The starting design is an 88-residue minibinder set against a DUF1540 domain-containing protein from Bacillota. Its third helix makes most of the contacts, lying across target loops and a few strand residues, while its fourth helix adds salt bridges and packing. All structures and binding outcomes here are computed rather than measured.

Target: MMQCIVVHYMANIVCSVTNCYFNKREGCTAPALNVEGEKAEESRFTCCDTFIEQKPGVRSSVHEPKADTHIQCKAVKCTYNDSEICGASRIVVNGKNAQHPEETCCSTFKD

Starting design: NLIPLSPEEIAAVGEQMLQYLVNGRDSDAVELAMKYGRVLSLDDFLDLVVLFKTAVLRYLRENGPEDLRRRSRPAAEEIVRRFYEANQ

In silico complex, binder last:
Amino acid sequence: MMQCIVVHYMANIVCSVTNCYFNKREGCTAPALNVEGEKAEESRFTCCDTFIEQKPGVRSSVHEPKADTHIQCKAVKCTYNDSEICGASRIVVNGKNAQHPEETCCSTFKD
Amino acid sequence: NLIPLSPEEIAAVGEQMLQYLVNGRDSDAVELAMKYGRVLSLDDFLDLVVLFKTAVLRYLRENGPEDLRRRSRPAAEEIVRRFYEANQ
Repeated sequence: MMQCIVVHYMANIVCSVTNCYFNKREGCTAPALNVEGEKAEESRFTCCDTFIEQKPGVRSSVHEPKADTHIQCKAVKCTYNDSEICGASRIVVNGKNAQHPEETCCSTFKD
Repeated sequence: NLIPLSPEEIAAVGEQMLQYLVNGRDSDAVELAMKYGRVLSLDDFLDLVVLFKTAVLRYLRENGPEDLRRRSRPAAEEIVRRFYEANQ
């Protein structure tokens, strides 16, 4: 039997950062996600670098939240990190009312 | 007069922006993005910004050096800022 060795580096994203342009119903509409935190040893030192603040008067994304998203991640100390790709099946991003990416974080981070 | 691009075509523009950065032509990357910003929908344009940043990170993972990463983030931030200013 051919085992499914292909690692699917695609994750569902649950995101509380409702003022992000890409946030729709706490899902993410972005075509990919980039997480920073090369030296992170805790969740709070990671951030979602894909974050773009929803500006007043600008409509939210018309795209639907993706069921699975490719996530590049510099937080190499995370147990889910595989060569700077996230191997988790789901991540949680927090940072309500963020104005900058650095005010968000990946709460799924685990060292 | 907006033009529809496929996801693949948007990604290709992002790759071209990356090539400008690789060649030290940072302002050309910004200007390419602004050219498309005048003809892409908001959704497609912000997707372009994301795909450009993703291309840079992929390139750095495969090639280094860190210097490119430091230049690409300010470029992407400038692109988004100029777009919002132009569309107020």

Each variant mutates the binder and is compared with the parent sequence, the best design so far.

## Leu57 to Glu

Problem: Compared with the parent sequence, does Leu57 to Glu improve predicted binding?

Solution: No, predicted binding declines sharply. Leu57, on helix 3, rests against target Asn34, and with glutamate the binder cannot be reliably placed. An acid probably sits badly near the target's Glu36 and Asp49.

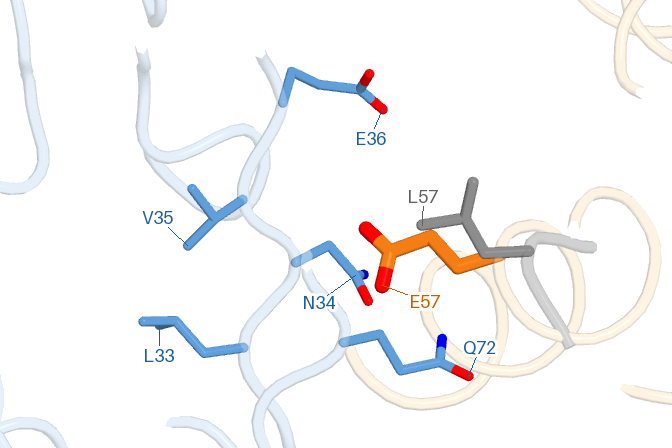
Leu57 (gray) to Glu (orange), overlaid on the parent's pose, with target Asn34, Glu36 and Gln72 in blue. These views use one predicted model apiece and draw its polar contacts as dashes; some don't hold up in repeat predictions, and the text doesn't count them.

## Leu46 to Ala, Ala76 to Ile

Problem: Claim: Leu46 to Ala with Ala76 to Ile improves predicted binding. Agree or disagree?

Solution: Disagree; it is predicted to bind worse. Ala46 still meets target Tyr21 and Phe22, but offers those rings less surface. Position 76, on helix 4, makes no lasting contact either way. Binder Phe83 gains target Tyr21, while binder Asp43 and Arg73 lose salt bridges. Neither mutation can be blamed alone.

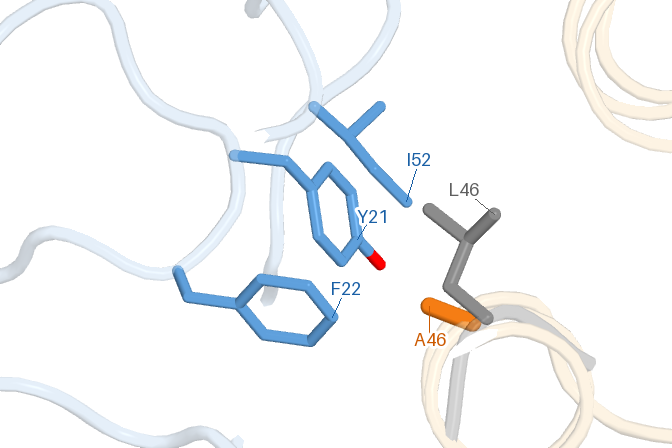
Leu46 to Ala, with target Tyr21, Phe22 and Ile52.

## Asp43 to Leu, Tyr84 to Ser

Problem: Does Asp43 to Leu with Tyr84 to Ser strengthen modelled binding?

Solution: No, modelled binding gets much weaker. On helix 3, leucine gives up Asp43's hydrogen bonds to target Tyr21, Ser61 and the Val62 backbone, and its salt bridge to Arg59. On helix 4, serine loses Tyr84's packing against target Ile52, Lys55 and Val58. Either loss could matter.

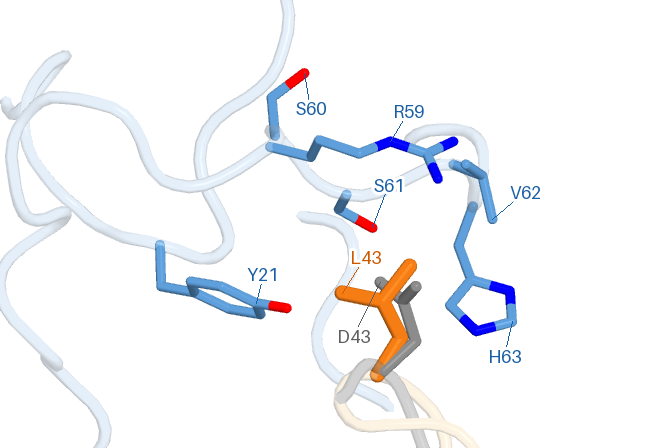
Asp43 to Leu, with target Tyr21, Arg59 and Ser61.

## Tyr84 to Gln

Problem: If we mutate Tyr84 to Gln, do we lose predicted affinity?

Solution: No, predicted affinity holds, and the parent sequence stays. Glutamine only grazes the target loop from Ile52 to Val58, suggesting that the ring's packing there is dispensable.

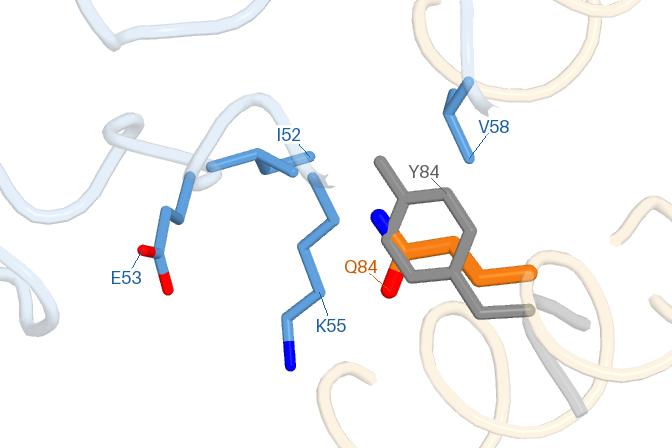
Tyr84 to Gln, with target Ile52, Lys55 and Val58.

## Asp43 to Leu

Problem: Does Asp43 to Leu alone improve on the parent sequence?

Solution: No, predicted binding falls steeply, and no convincing pose emerges. Leucine is close to aspartate in size, so the likely cause is the loss of polar bonds to target Tyr21 and the Ser61 loop.

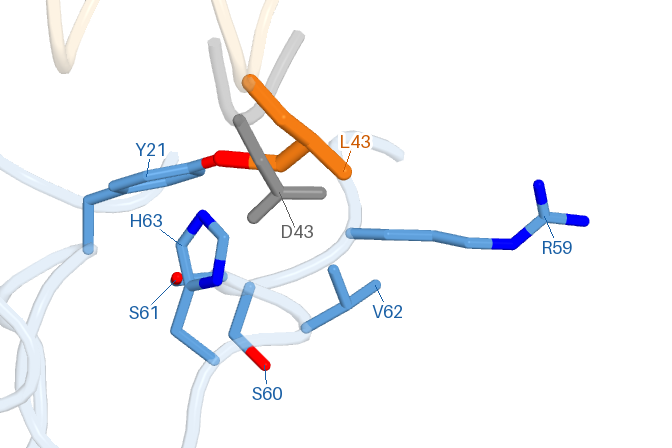
Asp43 to Leu, with target Tyr21, Ser61 and Val62.

## Thr54 to Lys

Problem: Claim: Thr54 to Lys makes a better predicted binder. Agree or disagree?

Solution: Disagree; it is expected to bind far worse. Thr54, on helix 3, touches target Ala32 and hydrogen-bonds to Asn34 and, through its own backbone, Gln72. The variant has no dependable placement, perhaps because lysine is too long for this spot.

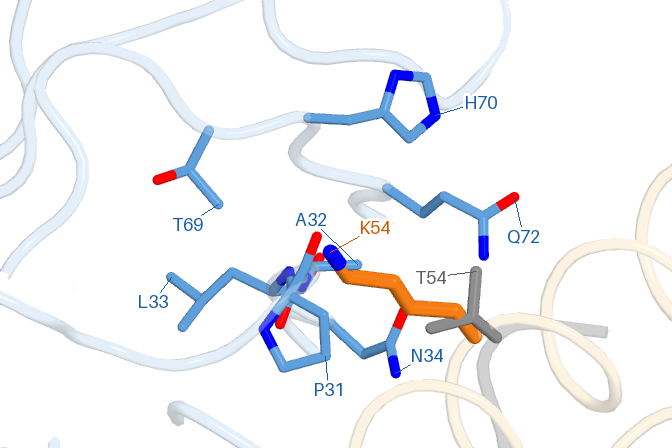
Thr54 to Lys, overlaid on the parent's pose, with target Ala32, Asn34 and Gln72.

## Leu57 to Tyr

Problem: Does Leu57 to Tyr strengthen predicted binding?

Solution: Yes, predicted binding is far stronger, and this becomes the parent sequence. Where leucine met only target Asn34, tyrosine also lies against Glu36, Asp49, Gln72 and Lys74, hydrogen-bonding to both acids. A broad ring tipped with a hydroxyl seems well suited to this polar patch.

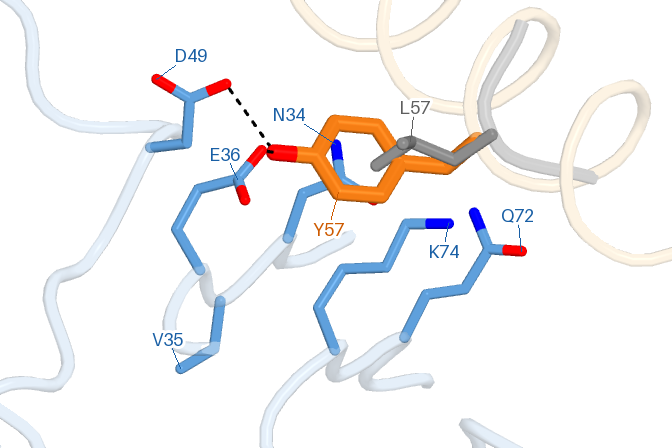
Leu57 to Tyr, with target Asn34, Glu36 and Asp49.

## Leu42 to Met

Problem: If we mutate Leu42 to Met, do we lose computed affinity?

Solution: No, computed affinity is about level, and leucine stays. Both side chains reach from helix 3 to target Tyr21 and Val58. Methionine adds target Arg59, with no evident benefit.

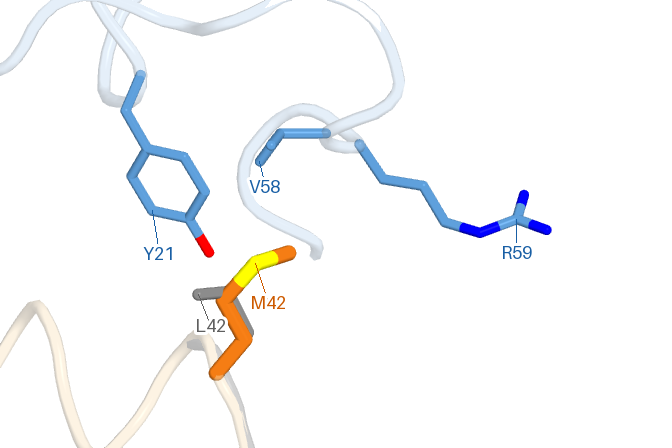
Leu42 to Met, with target Tyr21, Val58 and Arg59.

## Lys53 to Tyr

Problem: Against the parent sequence, does Lys53 to Tyr improve predicted binding?

Solution: No, predicted binding drops greatly. Lys53, on helix 3, forms a salt bridge with target Asp49 and hydrogen-bonds to its backbone. Tyrosine is bulky and uncharged, which may explain why the variant's pose is uncertain.

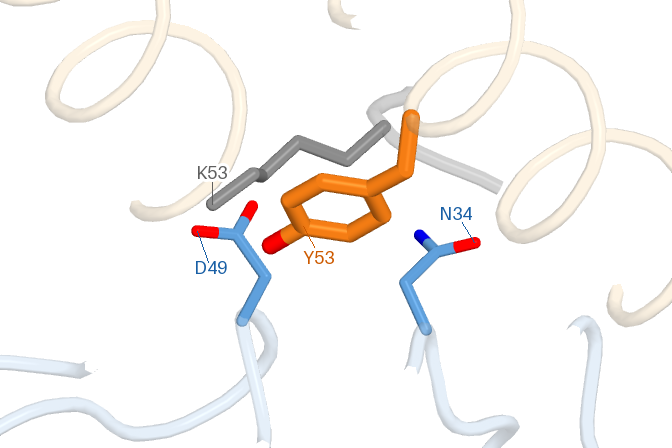
Lys53 to Tyr, with target Asn34 and Asp49.

## Asp43 to Trp

Problem: Claim: Asp43 to Trp beats the parent sequence. Agree or disagree?

Solution: Disagree; modelled binding is worse. Tryptophan leans on target Ser61, Val62 and His63 but makes none of aspartate's hydrogen bonds. As with leucine, packing appears a poor substitute.

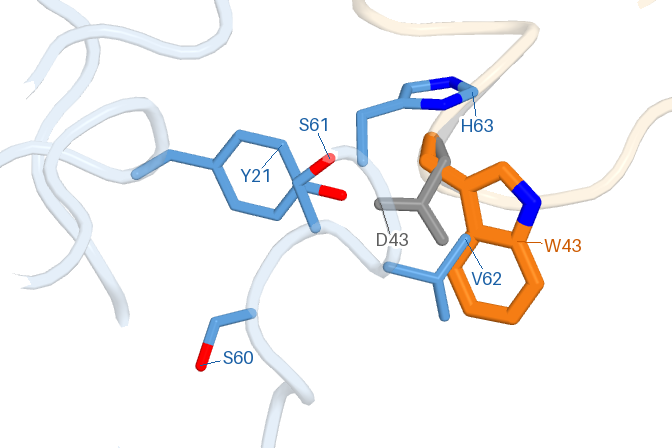
Asp43 to Trp, with target Ser61, Val62 and His63.

## Val50 to Thr, Leu51 to Val

Problem: Does Val50 to Thr with Leu51 to Val strengthen predicted binding?

Solution: No, predicted binding weakens severely, with no trustworthy pose. In the parent, both helix 3 residues cover target Pro31, and Val50 also meets target Phe22 and Thr50. Adding a hydroxyl and shortening its neighbour may spoil this largely hydrophobic fit, though the effects cannot be separated.

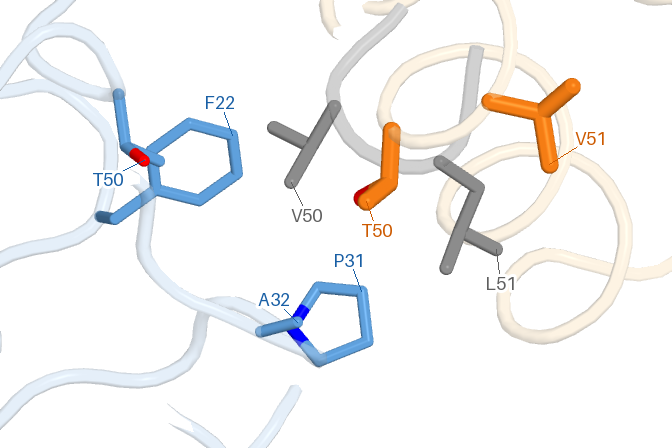
Val50 to Thr and Leu51 to Val, with target Phe22, Pro31 and Thr50.

## Arg69 to Glu, Tyr84 to Phe

Problem: If we mutate Arg69 to Glu and Tyr84 to Phe, do we lose predicted affinity?

Solution: No, predicted affinity is kept, though neither mutation is adopted. On helix 4, position 69 trades salt bridges with target Glu36 and Glu38 for one with Lys74. Either charge has a like charge nearby, so the trade may balance out. Phe84 preserves the packing against target Lys55 and Val58.

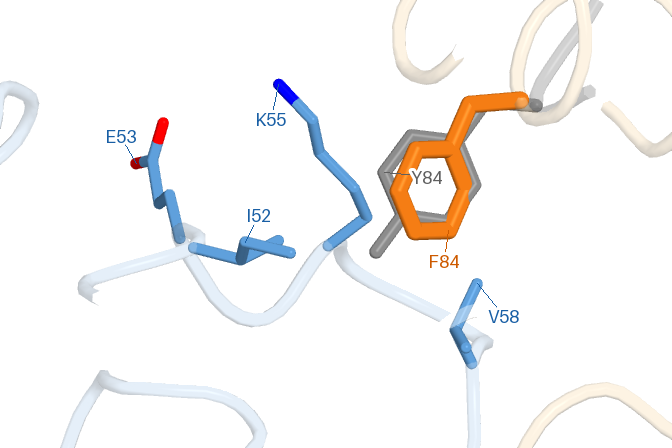
Tyr84 to Phe, with target Lys55 and Val58.

## Lys53 to Arg

Problem: Does Lys53 to Arg improve on the parent sequence?

Solution: No, predicted binding declines. Arginine keeps the salt bridge to target Asp49 and adds one to Glu36, but loses the hydrogen bond to the Asp49 backbone. Geometry may matter alongside charge, at least in this parent.

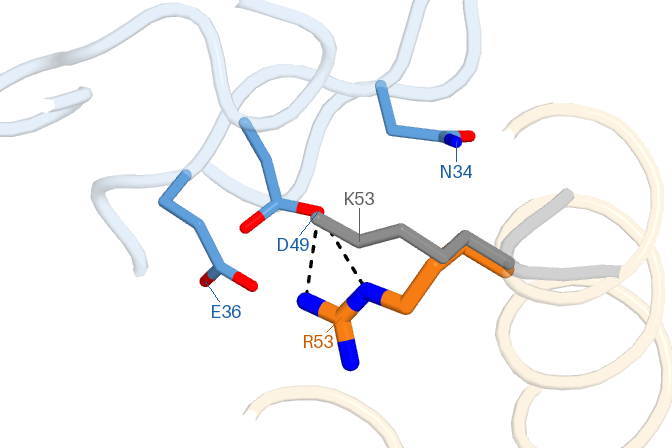
Lys53 to Arg, with target Glu36 and Asp49.

## Glu66 to Ser

Problem: Claim: Glu66 to Ser makes a better predicted binder. Agree or disagree?

Solution: Agree; it is predicted to bind far better and becomes the parent sequence. Neither residue at this loop position steadily touches the target. Binder Tyr84 gains a hydrogen bond to the target's Glu53 backbone, but that also appeared with Leu42 to Met, so the contacts leave the gain unexplained.

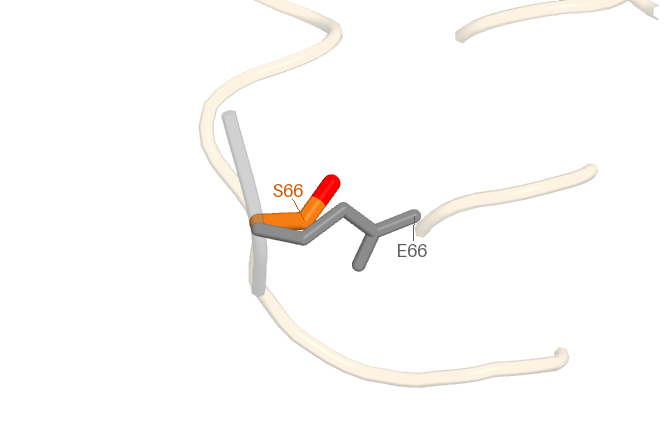
Glu66 to Ser, with no target residue close enough to show.

## Leu42 to Asp, Leu60 to Glu

Problem: Does Leu42 to Asp with Leu60 to Glu strengthen modelled binding?

Solution: Yes, modelled binding strengthens, and both helix 3 mutations carry forward. Asp42 keeps target Val58 but leaves Tyr21 and Arg59, while position 60 still only brushes target Lys74. Binder Asp43 swaps its hydrogen bond to the target's Val62 backbone for bonds to Ser60 and the Ser61 backbone. That shift may help, but neither mutation can take sole credit.

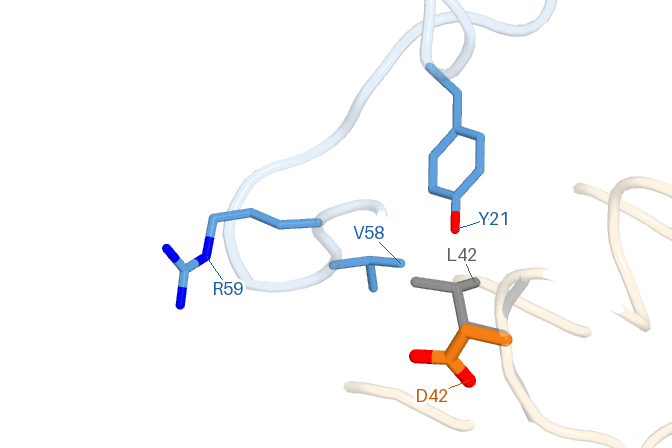
Leu42 to Asp, with target Tyr21, Val58 and Arg59.

## Arg58 to Lys

Problem: If we mutate Arg58 to Lys, do we lose predicted affinity?

Solution: No, predicted affinity is much the same, and arginine stays. This helix 3 position bonds to target Gln72 through its own backbone, which lysine does too.

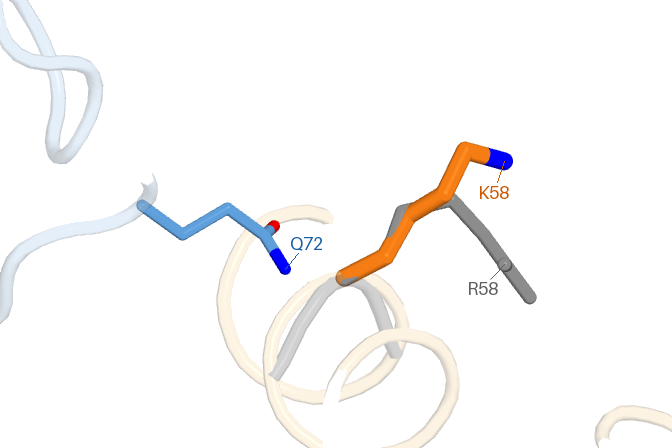
Arg58 to Lys, with target Gln72.

## Asp47 to Ala

Problem: Compared with the parent sequence, does Asp47 to Ala improve computed binding?

Solution: No, computed binding is on a par, and aspartate stays. Either residue rests against target Pro31 from helix 3, so the charge seems unnecessary.

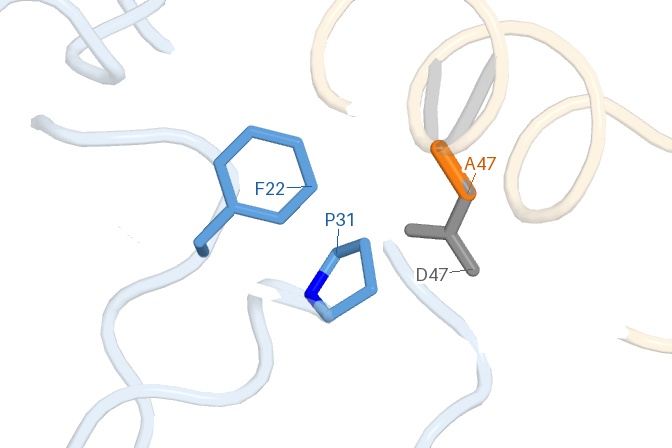
Asp47 to Ala, with target Phe22 and Pro31.

## Lys53 to Arg, revisited

Problem: Claim: Lys53 to Arg improves the current parent sequence. Agree or disagree?

Solution: Disagree; predicted binding is about equal, and lysine stays. Arginine again keeps the salt bridge to target Asp49 without the backbone hydrogen bond. The contacts do not make clear why this parent tolerates the swap better.

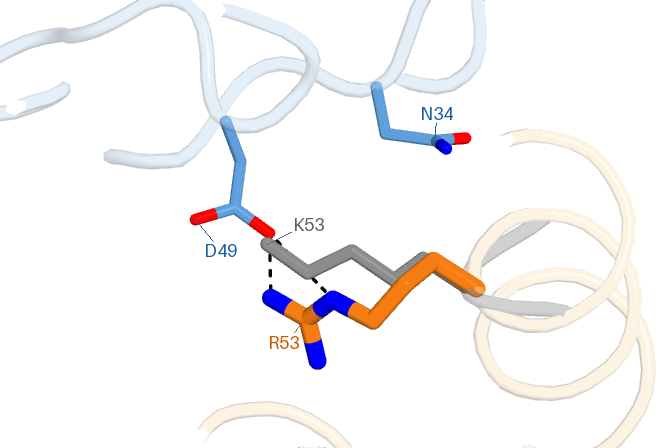
Lys53 to Arg, with target Asn34 and Asp49.

## Thr54 to Ser

Problem: Does Thr54 to Ser strengthen predicted binding?

Solution: No, predicted binding stays about the same, and threonine remains. Serine preserves the hydrogen bonds to target Asn34 and Gln72, suggesting that a small side chain with a hydroxyl is enough.

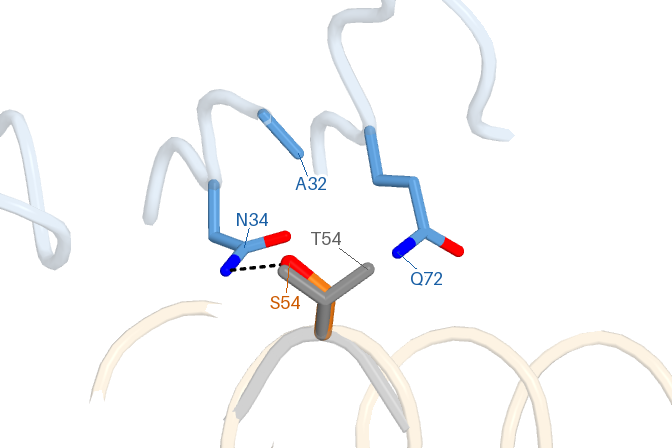
Thr54 to Ser, with target Ala32, Asn34 and Gln72.

## What the target wants

The best design overall carries Leu42 to Asp, Leu57 to Tyr, Leu60 to Glu and Glu66 to Ser. It is predicted to bind far better than the start, with a confidently modelled interface.

Final design: NLIPLSPEEIAAVGEQMLQYLVNGRDSDAVELAMKYGRVLSDDDFLDLVVLFKTAVYRYERENGPSDLRRRSRPAAEEIVRRFYEANQ

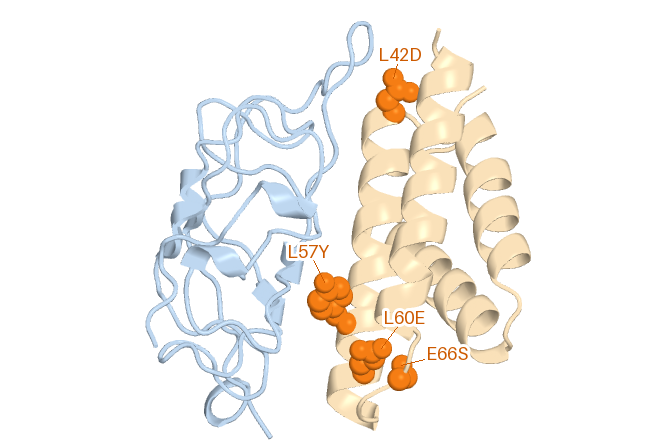
The final complex, with the target pale blue, the binder pale orange and the mutated side chains as orange spheres.

The predictions favor an interface carried by binder helix 3. They prefer aspartate at 43 to hydrogen-bond with target Tyr21 and the Ser61 loop, and tyrosine at 57 to reach target Glu36 and Asp49. Position 53 suits a positive charge facing target Asp49, most reliably lysine, and 54 suits threonine or serine beside target Asn34. Binder Leu46, Val50 and Leu51 seem worth keeping over target Tyr21, Phe22 and Pro31, though that evidence comes from paired mutations.

Binder Ser66 and the Asp42 and Glu60 pair are also favored, for less clear reasons, while positions 47, 58, 69 and 84 tolerate some change. The predictions argue against a hydrophobic residue at 43, tyrosine at 53, lysine at 54 and glutamate at 57.